# Design review: a minibinder against a Mageeibacillus indolicus Smr domain

The binder covered a largely helical surface of an Smr domain-containing protein from Mageeibacillus indolicus, where methionine, leucine, phenylalanine and alanine side chains lay among lysines and arginines. The 67-residue starting design met this surface with three strands and a loop.

Target sequence: MRIITVNIKQTLPTVSKAMLILQGELSSARRLGVQVIKIVHGYGSTGNGGGIKKATHAFLMAAVKNGRIKGWCAGENFSSGTIDGQKLLRIYPELKKDSDYGRQNDGVSIVVLR

Starting binder: MEEKIEKLSEEDKKKYEELVKKYGKKVVEFVVVPVDGENILFIFLDDPDDPIPAIIVVLPKDFLFDD

All structures and binding outcomes here were computed, and none was measured in the lab. Each step mutated the incumbent, meaning the best design so far, and was compared with it.

## 1. P51N

Binder P51, in the loop, packed against target R30 and R31. Replacing it with asparagine left predicted binding about the same, so the starting design remained the incumbent. N51 kept the R31 contact and made a backbone hydrogen bond to target S27, while binder I52 lost its bond to target Q23. These changes may have offset each other.

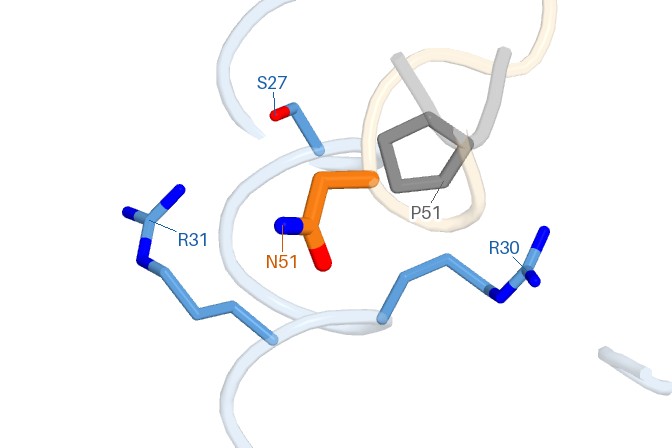
P51N beside target S27, R30 and R31, with the old side chain gray, the new one orange and target residues blue. These views use one predicted model apiece and draw its polar contacts as dashes; the description keeps to bonds found in a majority of the models.

## 2. F42K and D49N

Binder F42, on the second strand, lay against target M19, A55 and F59, and loop residue D49 made a backbone hydrogen bond to target R31. The double mutant was a far poorer predicted binder and was discarded. No reliable pose emerged. Putting a charged lysine on a hydrophobic patch was the likelier cause, though neither mutation was tested alone.

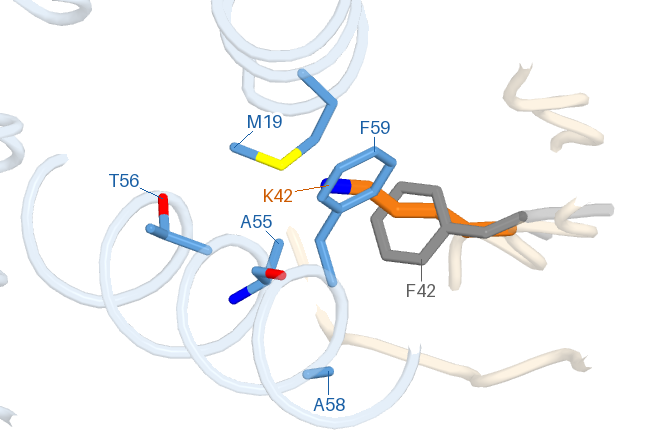
F42K laid onto the earlier pose, near target M19, A55, A58 and F59.

## 3. D50L

In the binder's loop, D50 hydrogen-bonded to target S27. A leucine there made little difference to predicted binding and was not kept. L50 had no lasting target contact, while binder E38 gained hydrogen bonds to target S16. The bond to S27 appeared dispensable, or at least replaceable.

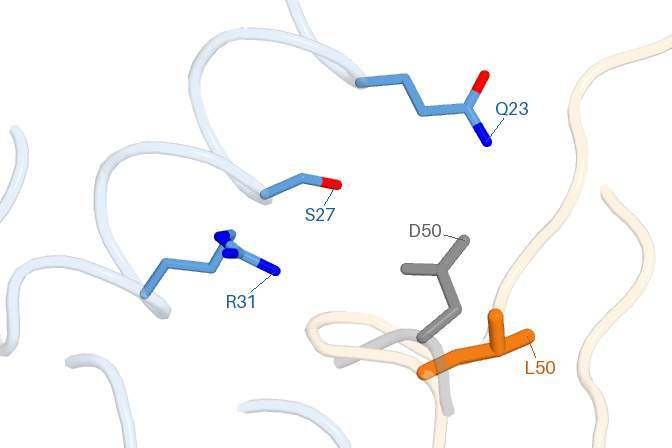
D50L with target Q23, S27 and R31.

## 4. P51A

Alanine replaced the binder proline that rested on target R30 and R31. Predicted binding was essentially unchanged, and the incumbent stayed. Like asparagine, A51 touched R31 and made a backbone hydrogen bond to target S27, suggesting that the proline ring was not essential in this design.

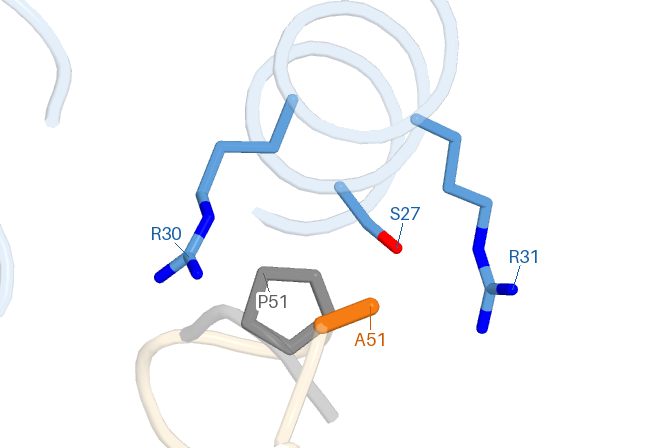
P51A with target S27, R30 and R31.

## 5. E29R and F42D

Binder E29, on the first strand, formed a salt bridge with target K65, and F42 covered target M19, A55 and F59. Together the mutations were predicted to destabilize the complex severely, and both were dropped. The binder could not be placed with confidence. Arginine could have repelled K65, and aspartate would have been costly to bury, so either might have been responsible.

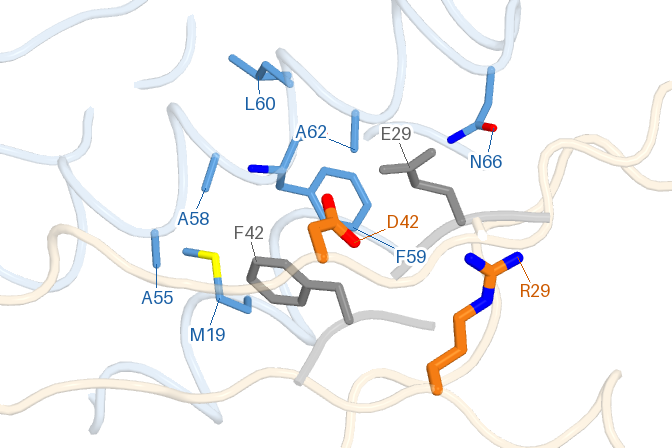
E29R and F42D laid onto the earlier pose, near target M19, A55, F59, A62 and N66.

## 6. A54V

Binder A54, on the third strand, touched target F59. The valine variant was a better predicted binder and became the incumbent. V54 kept that contact and added a backbone hydrogen bond to target Q23. In the loop, binder D50 and P51 gained backbone bonds to target R68 and R30, respectively, although binder F44 lost touch with F59. Valine suits strands and offers more nonpolar surface than alanine, which probably helped seat this segment.

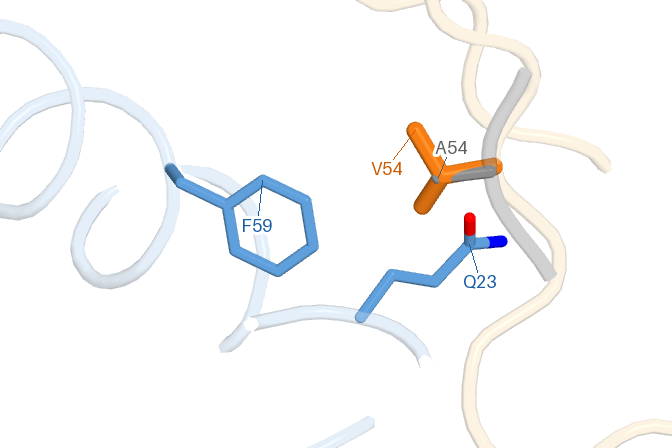
A54V with target Q23 and F59.

## 7. I52F

Binder loop residue I52 packed among target Q23, L26, S27 and F59, with a backbone hydrogen bond to Q23. Phenylalanine was predicted to destabilize the complex greatly and was rejected. F52 reached target R68 and I69 but lost Q23, and on the first strand binder P34 lost its bond to target K54. The ring was probably too bulky for the site and shifted the binder.

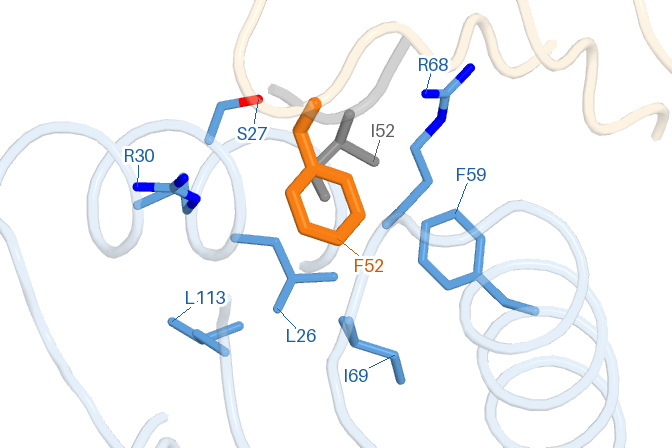
I52F with target L26, S27, F59, R68 and I69.

## 8. P53D

Binder P53 rested against target R68 before its change to aspartate. The result was a poorer predicted binder, and proline stayed. D53 formed no salt bridge with R68 and only grazed target Q23, while the backbone bonds at binder D50 and P51 disappeared. Proline's rigidity may have held the loop in a useful shape.

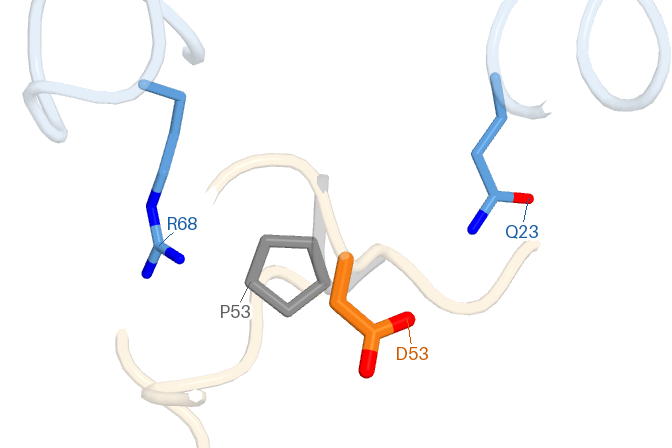
P53D with target Q23 and R68.

## 9. E29F and P51V

Binder E29 paired with target K65 and hydrogen-bonded to target N66. P51 lay against target S27, R30 and R31, with a backbone bond to R30. The combination was predicted to destabilize the complex and was set aside. F29 packed against target A62, K65 and N66, and V51 kept proline's neighbors, but the salt bridge and hydrogen bonds were gone. Nonpolar contact apparently did not replace them, though the cost could not be assigned to one position.

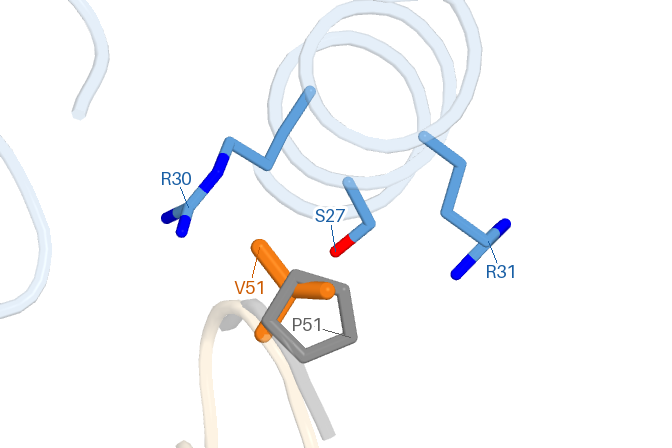
P51V with target S27, R30 and R31.

## 10. P51E and P53Q

Both mutations removed binder prolines, P51 from beside target S27, R30 and R31, and P53 from beside target R68. This variant was a poorer predicted binder than the incumbent, which stayed. Binder E51 and D50 formed salt bridges with R31 and R30, respectively, but Q53 scarcely touched the target and D50 lost its bond to R68. The exposed charge pairs may have been worth less than the lost packing and loop rigidity.

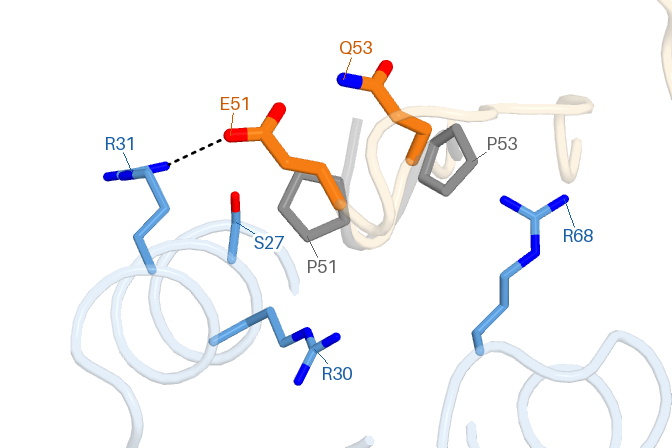
P51E and P53Q with target S27, R30, R31 and R68.

## 11. I5P

Binder I5 sat in a loop near the N-terminus, with no persistent target contact. With proline there, the design was a far better predicted binder and became the incumbent. P5 made no steady contact either, so the interface did not explain the gain. An effect on the binder's own fold was possible but unproven.

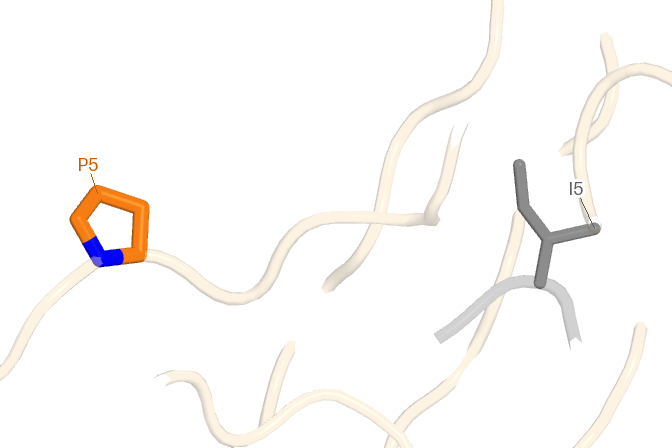
I5P, with the old binder laid onto the new pose and no target residue close enough to draw.

## 12. E29D and F44W

Binder E29 engaged target K65 and N66, while F44, on the second strand, packed against target A62, A63 and N66. The pair was predicted to stabilize the complex, and both mutations joined the incumbent. The shorter D29 preserved the salt bridge and hydrogen bond. W44 kept phenylalanine's contacts and extended to target F59 and R68. Broader coverage by the indole was a plausible explanation, but its contribution was never separated from that of D29.

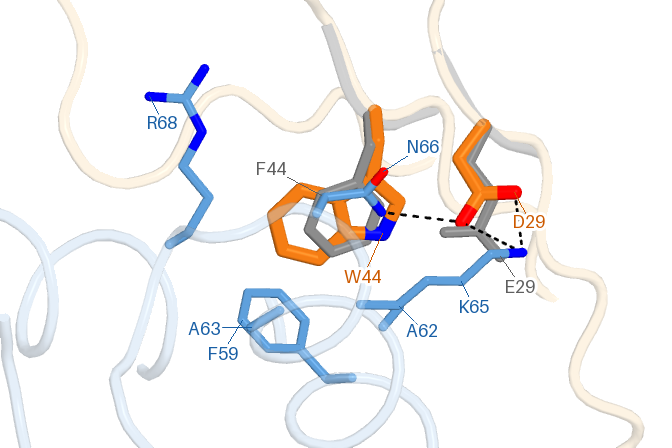
F44W and E29D with target F59, A62, A63, K65, N66 and R68.

## 13. D47E and P53G

Both binder loop residues touched target R68, D47 through a backbone hydrogen bond and P53 through packing. The mutations were predicted to destabilize the complex and were not retained. E47 had no consistent target contact. Binder L45, I52 and G53 made backbone bonds to R68, but I52 lost its hold on target Q23. A more flexible loop would fit this rearrangement and the other P53 replacements, although D47E may have contributed.

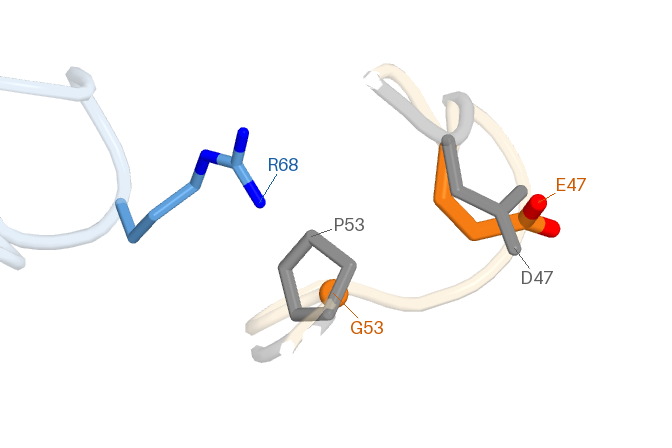
P53G and D47E with target R68.

## 14. D49E and I56A

Binder D49 made a backbone hydrogen bond to target R31, and I56, on the third strand, packed against target M19 and L20. Changing both gave a poorer predicted binder, so the incumbent stood. E49 preserved the bond, whereas A56 no longer held a target contact. Lost hydrophobic packing was the more likely cause, though it was not isolated.

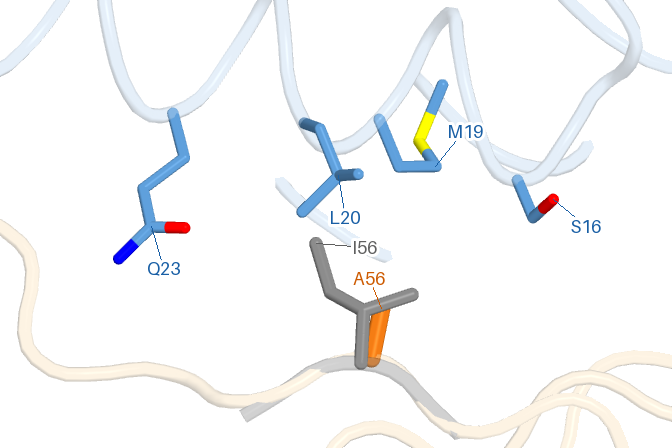
I56A with target S16, M19, L20 and Q23.

## 15. D50A and I52W

Binder D50 had a backbone hydrogen bond to target R68, and I52 nestled among target Q23, L26, S27 and F59. A far poorer predicted binder resulted, and it was discarded. A50 only brushed R68. W52 reached target R68 and I69 and lost Q23, just as F52 had. That resemblance pointed to excess bulk at position 52, without excluding a cost from D50A.

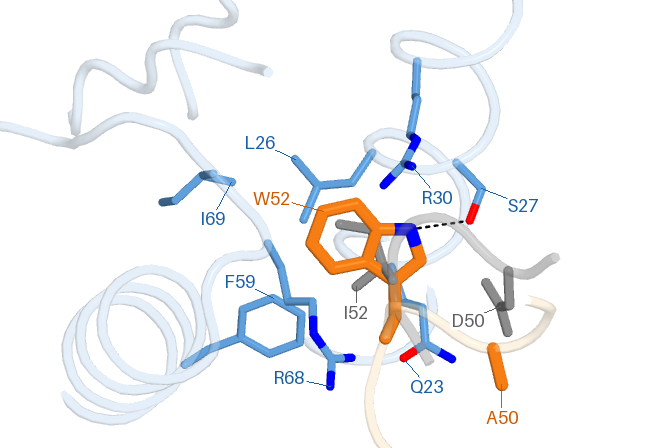
I52W and D50A with target Q23, L26, S27, F59, R68 and I69.

## 16. I52D

Aspartate replaced binder I52 at its site among target Q23, L26, S27 and F59. It was predicted to destabilize the complex sharply, and isoleucine stayed. No dependable pose was obtained. A carboxylate would be poorly solvated against L26 and F59, so, with the aromatic variants, this suggested a site selective for both size and nonpolar character.

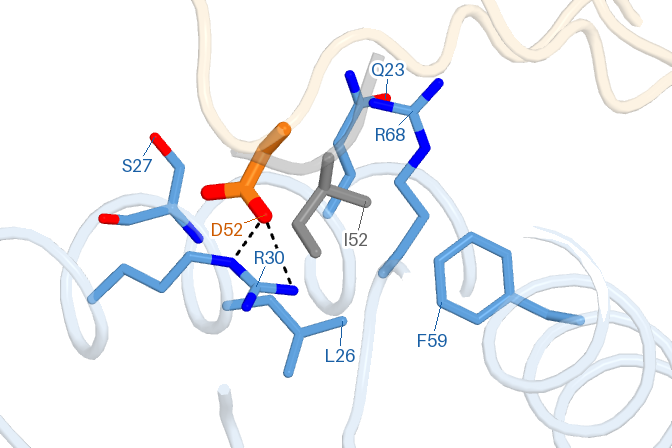
I52D with target Q23, L26, S27 and F59.

## 17. V35A

Binder V35, on the first strand, touched target V15, G51 and K54. Trimming it to alanine left predicted binding roughly level, and valine was kept. A35 still touched V15 and G51, while binder D36 gained contact with V15 and a hydrogen bond to the G51 backbone. The neighbor may have made up for the smaller side chain.

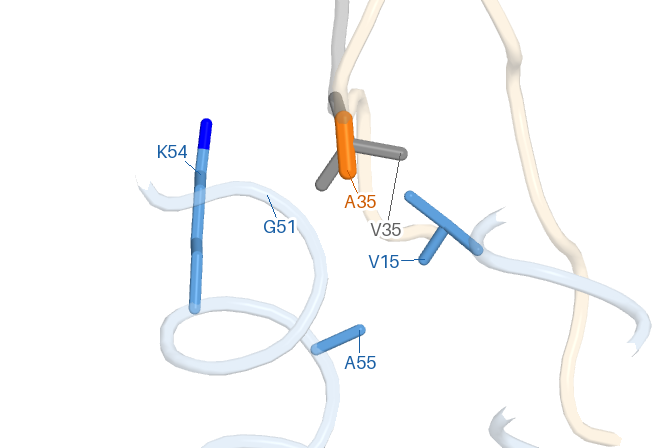
V35A with target V15, G51, K54 and A55.

## 18. D46E

Binder loop residue D46 made only glancing contact with target R68. Glutamate brought no appreciable change in predicted binding and was not adopted. E46 stayed just as marginal, probably because the same charge on a slightly longer side chain altered little at the rim.

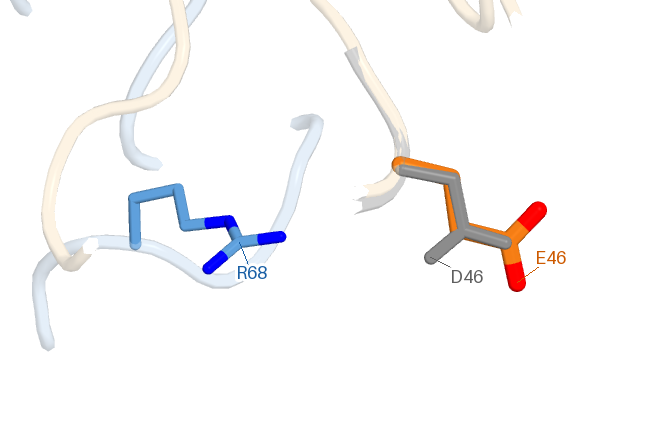
D46E with target R68.

## The final design and what the predictions favor

The best design was the incumbent from step 12, carrying I5P, E29D, F44W and A54V. It was a far better predicted binder than the start, with a confidently modelled interface.

Final binder: MEEKPEKLSEEDKKKYEELVKKYGKKVVDFVVVPVDGENILFIWLDDPDDPIPVIIVVLPKDFLFDD

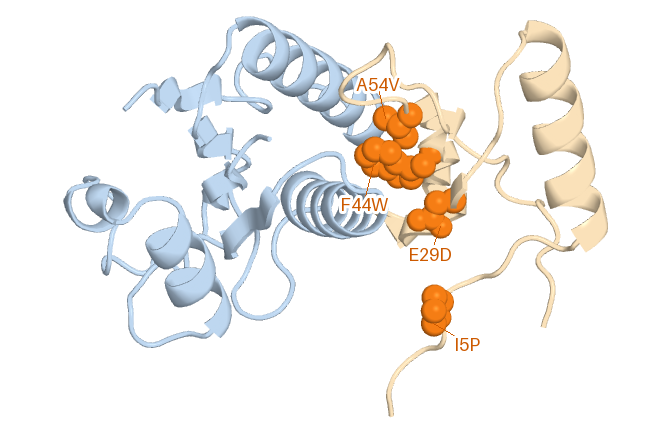
The final complex, with the target pale blue, the binder pale orange and side chains that differ from the start as orange spheres.

The predictions favored a hydrophobic center built around target F59, which binder F42, W44, I52 and V54 all touched. The clearest preferences were isoleucine at 52, reaching target L26, and valine over alanine at 54. Evidence from paired mutations also supported phenylalanine at 42, tryptophan at 44, and isoleucine at 56 over target M19 and L20.

Around that center, the favored designs kept an acidic residue at binder position 29 facing target K65 and N66, backbone hydrogen bonds to target Q23, R31, K54 and R68, and proline at binder position 53. Proline at binder position 5 was strongly favored for reasons the contacts did not reveal. Binder positions 35, 46, 50 and 51 tolerated the single substitutions tried, without gain.

The predictions argued against aromatic bulk or a negative charge at binder position 52 and, less directly, against charge at 42 or a small residue at 56. They also gave no reason to trade the loop prolines for acidic residues, even with target arginines close by.